# Fitting a nanobody to the helices of a DUF1330 protein

A proline set within a helix offers its nonpolar ring at this site on the target, a DUF1330 domain-containing protein from Gammaproteobacteria. All structures and binding outcomes here are computational estimates, and none has been measured.

Target: MRFEMLVGLNLSNESLYTAYREAMAPLLTAHEGGFGCDFKVSEVLKAPADTGDATSINRVFTIYFASEQQKDAFFNHEAYQAIKAEYFEKSVNSTTIIASYFNTN

Starting nanobody: EVQLVESGGGLVQAGGSLRLFCAASGFTDSNYITAWLRQAPGKRREWVALILEDGRTFYADSVKDRFTISRDNAKNTVSLQMNSLKPEDTAIYFCARTEDGDTSLWGQGTQVTVSS

Predicted starting complex, target first:
């Protein structure tokens, strides 16, 4: 059973976000994680009233880990923190966790 | 066409040294993110070292202070200097670069065998 998150982003710099994905992916793989679905959003048609930043989502994807413990280990890793500061924080205006769940796959 | 090729592996006595090379072709950038990973028989793939575009480096605890990742832009290569080798360093070593965010390019690997 793996831990998955459905995530929406408001990207401000697509090139820099691509560099983020390139930098973090080997570390993600070493933590038994990966990406599932990955979509560019052409238009947000409806969003719940209390999700302010959700109306500006332009990227949606799933990210998974073998366990929630592996997810926590990955996001707390010092190499990830450096990658986040250099690439993610400079390319992403907001992050929305749309759903988190356990998957049997 | 983008390709990664690992080389420099071999058989070495414990306490010895080896230098691995990762040659990249088809890339136009001089500063690219490269990782080294390794896989021992019957074990999961293990992250070893990372060099970022700006040259910052990070290492797994098991290899810290013994291994050094470096980049030679003139030769379009990344290398892994491995010192004070131990039998538990025996593995196939892979270099990796991710394209398009979630696609990793891997070489075929180079075998490192450390005898006791």
């Amino acid at each position: 059973m793996r831990f998955e998150m459905l995530v929406g982003l408001n990207l401000s710099n697509e090139s820099l976000y691509t560099a983020y994905r390139e930098a973090m992916a080997p570390l993600l793989t070493a933590h038994e994680g990966g990406f599932g679905c990955d979509f560019k959003v052409s238009e947000v048609l409806k969003a719940p009233a209390d999700t302010g930043d959700a109306t500006s989502i332009n990227r949606v994807f799933t990210i998974y880990f073998a366990s929630e413990q592996q997810k926590d280990a990955f996001f707390n890793h010092e190499a990830y923190q450096a990658i986040k500061a250099e690439y993610f924080e400079k390319s992403v205006n907001s992050t929305t966790i749309i759903a988190s769940y356990f998957n049997t796959n | 066409e983008v390709q990664l090729v690992e080389s420099g592996g071999g058989l070495v006595q414990a306490g010895g040294s080896l230098r691995l090379f990762c040659a990249a072709s088809g890339f136009t950038d001089s500063n690219y993110i490269t990782a080294w990973l390794r896989q021992a028989p019957g074990k999961r793939r293990e992250w070893v070292a990372l060099i970022l575009e700006d040259g910052r480096t990070f290492y797994a605890d098991s290899v810290k202070d013994r291994f050094t990742i470096s980049r030679d832009n003139a030769k379009n290569t990344v290398s892994l200097q491995m010192n004070s080798l131990k039998p538990e360093d025996t593995a196939i070593y892979f270099c990796a670069r991710t394209e398009d965010g979630d696609t990793s390019l891997w070489g075929q690997g180079t075998q490192v065998t450390v005898s006791s």

That proline, Pro26, meets binder Ala35, while target Glu22, Glu32 and Glu86 lend the site negative charge. Each mutant is built on and compared with the template, the best design so far.

## Across the binding loops

What comes of isoleucine in place of Ala35, histidine in place of Arg56 and arginine in place of Thr98? The mutant is predicted to bind more weakly. The originals touch target Pro26, form a salt bridge with Glu86 and hydrogen-bond to Glu22's backbone, respectively. No reliable pose shows which change matters.

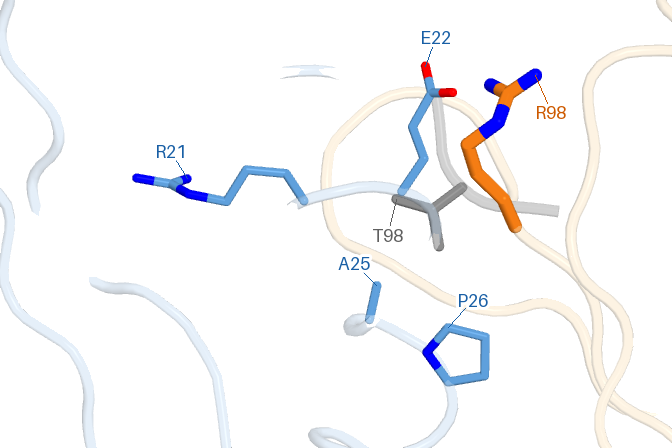
Arginine (orange) in place of Thr98 (gray), with target Arg21, Glu22, Ala25 and Pro26 (blue). Throughout, dashed lines are the polar contacts of just the one model drawn; the text counts only contacts that most of the models share.

How does leucine in place of Glu99 fare in CDR3? Predicted binding weakens. The glutamate has no lasting target contact and the mutant's placement is uncertain, leaving the result unexplained.

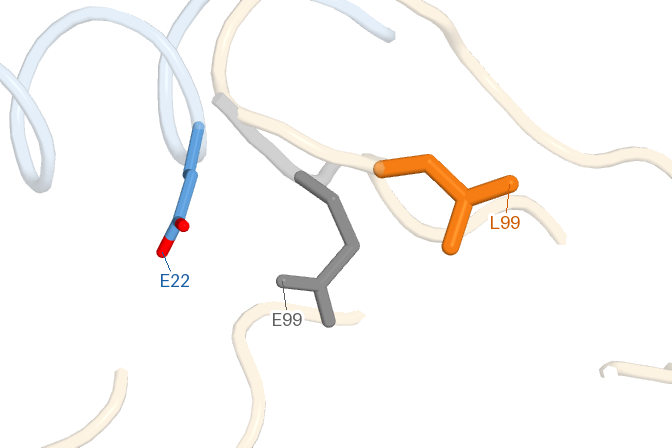
Leucine in place of Glu99, with target Glu22.

What if that leucine comes with valine in place of Ser104? This mutant is predicted to bind more tightly and becomes the template. Leu99 finds no steady partner, but Val104, unlike serine, rests against target Ala25 and Pro26. Binder Asp102 gains a salt bridge to target Arg21, and binder Trp106 meets target Thr29. Since leucine alone was unfavorable, valine's nonpolar contact probably drives the gain.

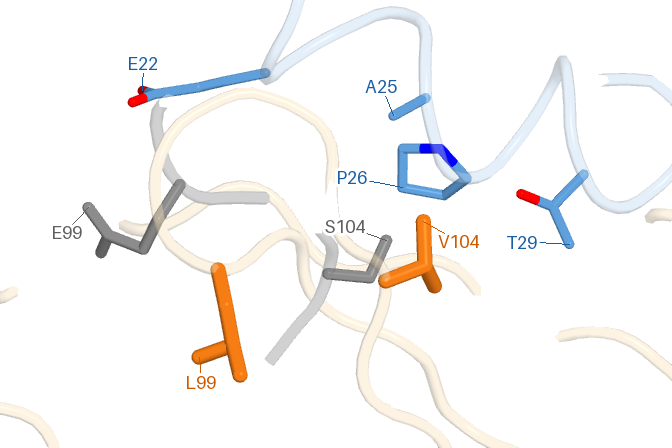
Valine in place of Ser104 and leucine in place of Glu99, with target Glu22, Ala25, Pro26 and Thr29.

What about glutamate in place of Leu52 and alanine in place of Gly101? Weaker binding is predicted, with no dependable pose. In the template, CDR2's Leu52 grazes target Ile83, and Gly101 skims target Arg21 and Glu22. A charge may suit the isoleucine's surroundings poorly.

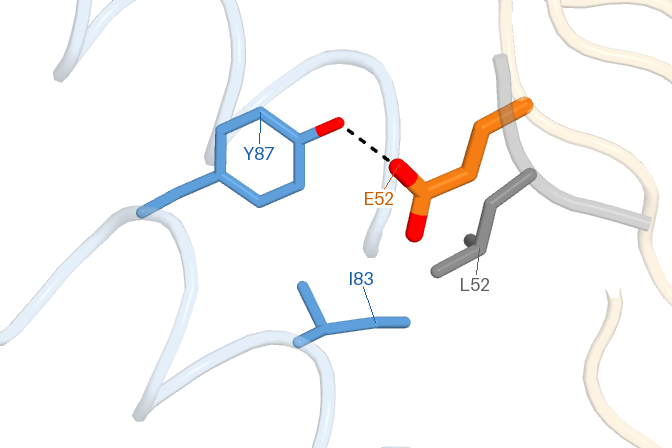
Glutamate in place of Leu52, with target Ile83 and Tyr87.

## CDR3 beside target Arg21

How do serine in place of Tyr32 and glycine in place of Asp102 fare? The pair is predicted to bind more weakly. CDR1's Tyr32 has no steady partner, whereas Asp102 pairs with target Arg21 and lies against Phe35. The mutant cannot be placed reliably, and either substitution could be responsible.

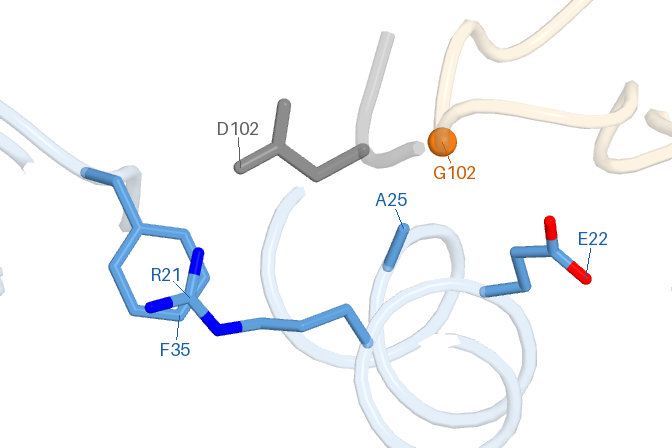
Glycine in place of Asp102, with target Arg21, Glu22, Ala25 and Phe35.

And isoleucine in place of Phe58, with arginine in place of Asp102? Modelled binding weakens. CDR2's Phe58 leans on target Ala82. Reversing Asp102's charge might relieve repulsion from target Asp38 while repelling Arg21, but the new pose is too uncertain to tell.

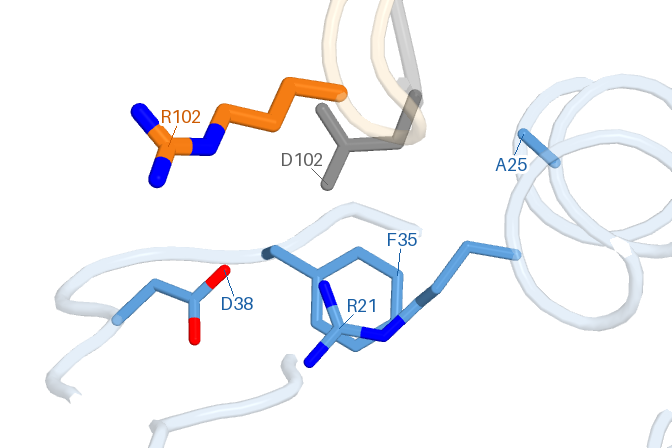
Arginine in place of Asp102, with target Arg21, Ala25, Phe35 and Asp38.

What happens with aspartate in place of Gly101 and isoleucine in place of Asp102? The prediction is weaker binding. The negative charge shifts to a position bordering target Glu22, where it may be repelled, though no trustworthy pose confirms this.

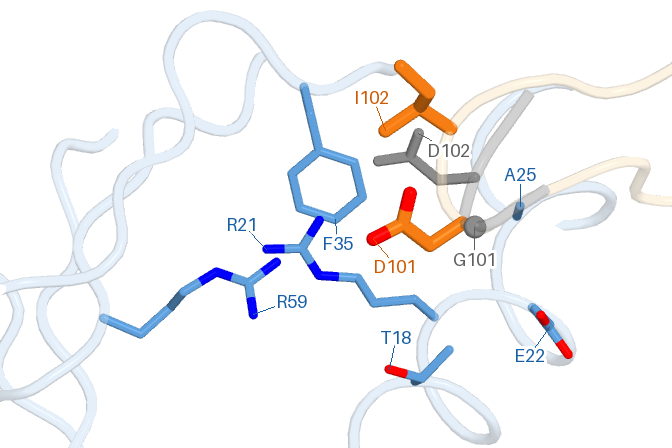
Aspartate in place of Gly101 and isoleucine in place of Asp102, with target Thr18, Arg21, Glu22, Ala25, Phe35 and Arg59.

What of leucine in place of Thr98 and methionine in place of Gly101? This mutant is predicted to bind far more weakly. Both originals adjoin target Glu22, and leucine lacks threonine's hydrogen-bonding hydroxyl. The larger side chains may crowd the helix, although their contacts are unresolved.

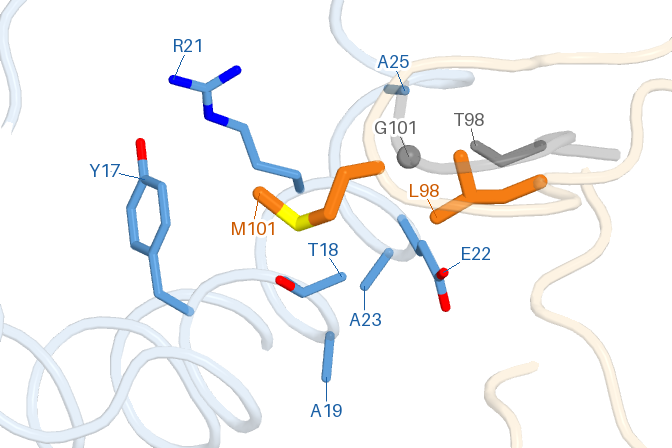
Leucine in place of Thr98 and methionine in place of Gly101, laid onto the template's pose, with target Tyr17, Thr18, Ala19, Arg21, Glu22, Ala23 and Ala25.

## Between target Glu22 and Tyr87

How does threonine in place of Glu53 fare in CDR2? Predicted binding is about the same, so the template stays. A like charge near target Glu22 disappears and a hydrogen bond to Tyr87 forms, yet this attractive exchange brings no clear gain.

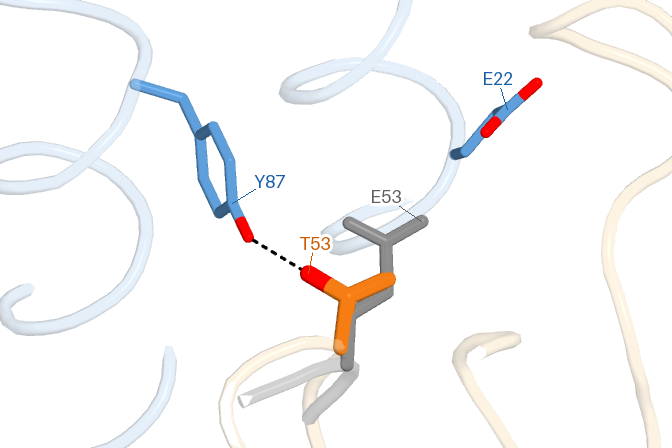
Threonine in place of Glu53, with target Glu22 and Tyr87.

What follows from tyrosine in place of Ala35, valine in place of Leu52 and serine in place of Asp102? Binding is expected to weaken. Ala35 and Leu52 brush target Pro26 and Ile83, respectively. Tyrosine may be too bulky, and serine cannot keep the salt bridge to target Arg21, but no firm pose settles the cause.

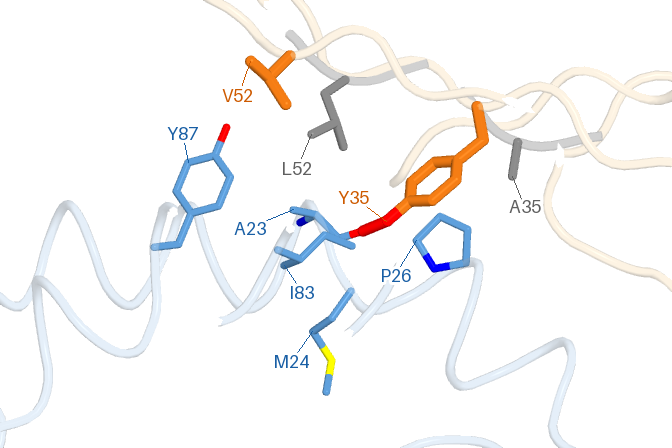
Tyrosine in place of Ala35 and valine in place of Leu52, with target Ala23, Met24, Pro26, Ile83 and Tyr87.

What about glycine in place of Thr98? The mutant is predicted to bind more tightly and becomes the template. Threonine's hydrogen bond to target Glu22 gives way to light contact with Glu22 and Pro26. These contacts do not explain the gain; perhaps losing the side chain lets CDR3 settle more comfortably.

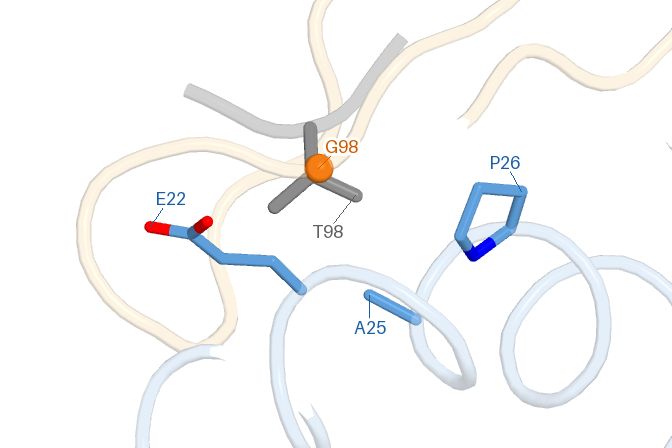
Glycine in place of Thr98, with target Glu22, Ala25 and Pro26.

How do threonine in place of Ile33, methionine in place of Leu52 and asparagine in place of Asp54 fare? Far tighter binding is predicted, and all three enter the template. Where leucine only grazed target Ile83, the longer methionine lies against Ala82, Ile83 and Glu86. Asn54 removes a negative charge near target Glu86, while Thr33 keeps contact with target Ala23 but leaves Tyr87. Better packing and less repulsion plausibly contribute, though no substitution is isolated.

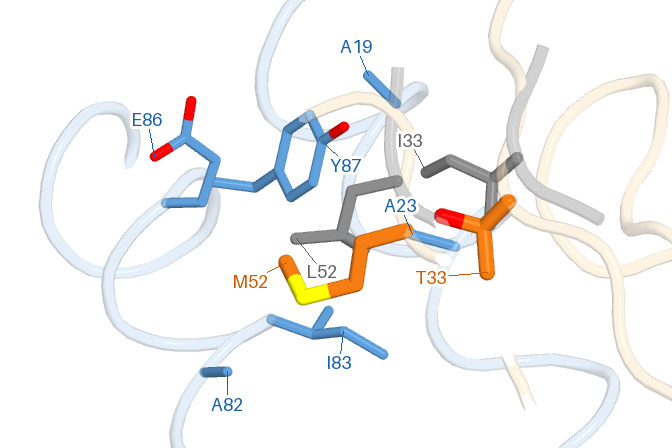
Methionine in place of Leu52 and threonine in place of Ile33, with target Ala19, Ala23, Ala82, Ile83, Glu86 and Tyr87.

## CDR1 and CDR3 along the Glu22 helix

What comes of asparagine in place of Gly101 and glycine in place of Asp102? Predicted binding hardly changes, and neither is kept. Backbone hydrogen bonds to target Glu22 vanish, as do the Arg21 salt bridge and Phe35 packing, leaving faint contacts with Arg21 and Ala25. The lost interactions appear dispensable in this template.

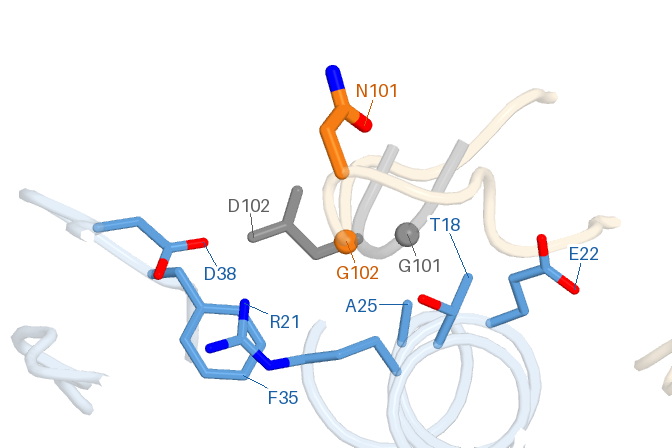
Glycine in place of Asp102 and asparagine in place of Gly101, with target Thr18, Arg21, Glu22, Ala25, Phe35 and Asp38.

And serine in place of Thr33? This mutant is predicted to bind far more weakly. Both residues touch target Ala23, but contacts shift elsewhere: binder Glu53 loses a hydrogen bond to target Tyr87, and binder Leu37 and Phe58 leave target Ala30 and Glu78, while other contacts form. Threonine's extra methyl group may help seat the whole interface.

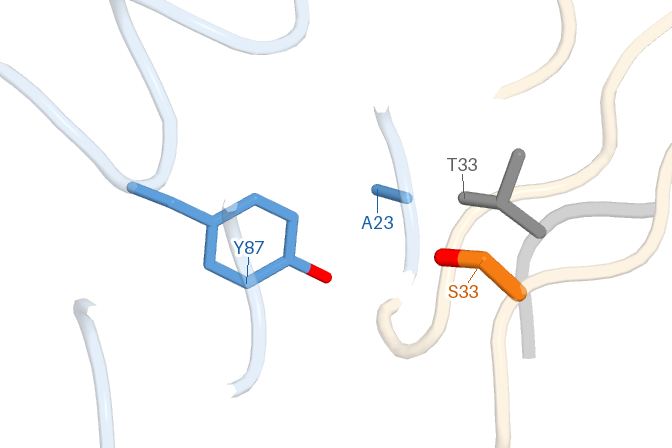
Serine in place of Thr33, with target Ala23 and Tyr87.

What does alanine in place of Asp100 do? Computed binding stays level, and the template stands. Alanine keeps the backbone hydrogen bond to target Glu22, suggesting the side chain matters little, although binder Gly98 and Gly101 lose their bonds to that glutamate's backbone.

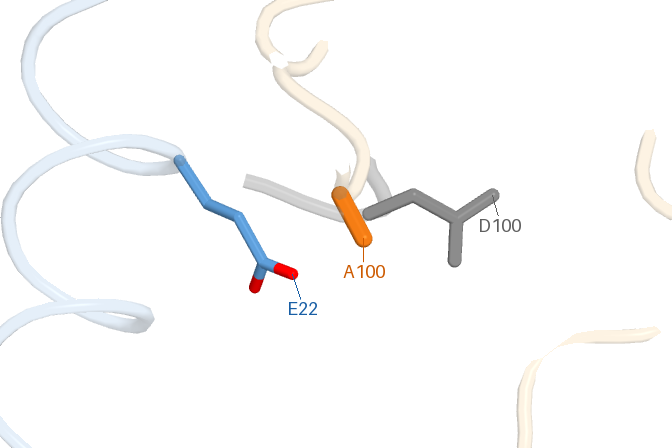
Alanine in place of Asp100, with target Glu22.

What about glutamate in place of Arg97 and glycine in place of Leu99? The pair is predicted to bind more weakly. Arg97 forms a salt bridge with target Glu22, whereas Glu97 merely brushes target Pro26. Position 99 still grazes Glu22, but binder Asp100 and Gly101 lose their backbone bonds to it. Charge reversal, a looser loop or both may be responsible.

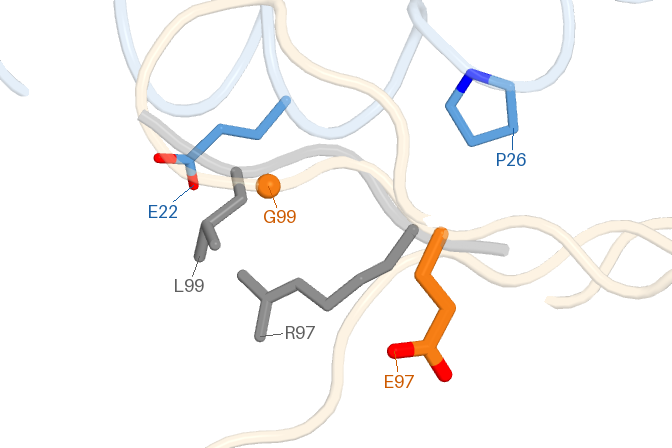
Glutamate in place of Arg97 and glycine in place of Leu99, with target Glu22 and Pro26.

How do asparagine in place of Gly101 and aspartate in place of Thr103 fare? Similar binding is predicted, so neither carries forward. Position 103 has no steady partner either way. Binder positions 100 and 101 lose their hydrogen bonds to target Glu22, again at little apparent cost.

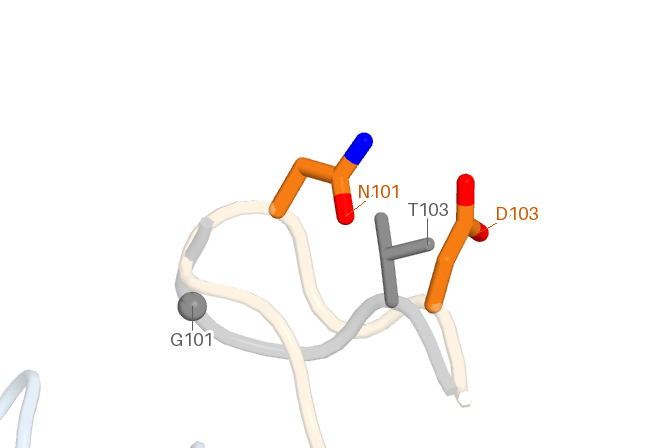
Asparagine in place of Gly101 and aspartate in place of Thr103, with the template laid onto the new pose and no target residue near enough to draw.

What of arginine in place of Ser30 and alanine in place of Asp100? Predicted binding is essentially unchanged, and the template remains. Ser30 has no lasting contact, and both new residues only skim target Glu22, while CDR3's backbone bonds to it are lost. A nearby opposite charge does not guarantee a salt bridge.

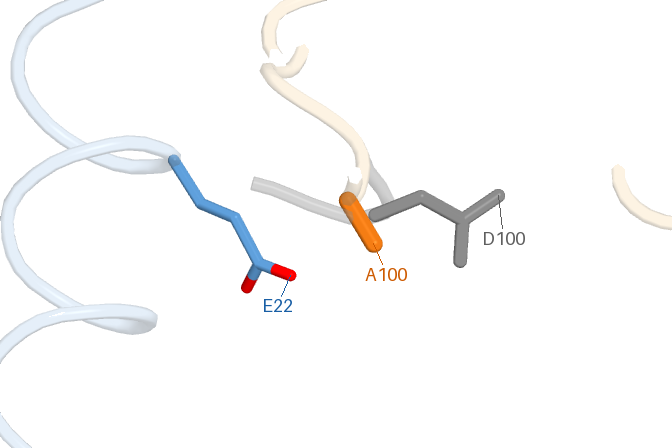
Alanine in place of Asp100, with target Glu22.

## The whole interface

The best design carries Thr33, Met52, Asn54, Gly98, Leu99 and Val104, and is predicted to bind far more tightly than the starting nanobody, with a confidently modelled interface.

Final nanobody: EVQLVESGGGLVQAGGSLRLFCAASGFTDSNYTTAWLRQAPGKRREWVALIMENGRTFYADSVKDRFTISRDNAKNTVSLQMNSLKPEDTAIYFCARGLDGDTVLWGQGTQVTVSS

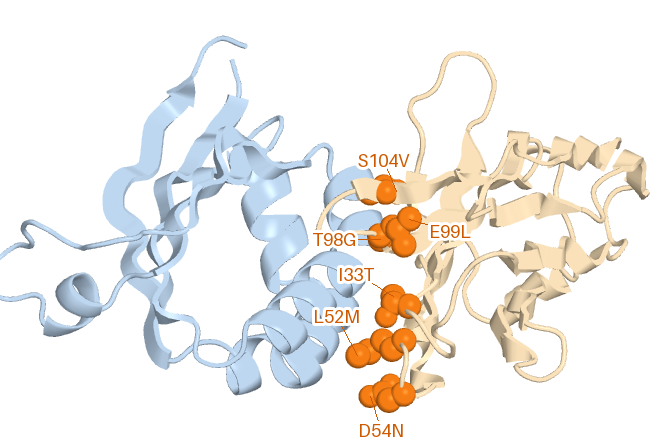
The final complex, with the target pale blue, the binder pale orange and side chains that differ from the start as orange spheres.

The predictions favor nonpolar coverage of the target's helices: binder Val104 beside Ala25, Met52 across Ala82 and Ile83, Trp47 against Leu27 and His77, and Phe58 over Glu78, Ala79 and Ala82. Methionine's support comes only together with Thr33 and a neutral Asn54 near target Glu86. Beside target Ala23, threonine is strongly preferred to serine at binder position 33.

Around target Glu22, the predictions favor a positive Arg97 and a minimal Gly98, while binder positions 100 to 103 tolerate some changes in the final template. They caution against bulk at binder positions 35 and 98 and negative charge at 52 and 97, although each of these warnings comes from combined substitutions.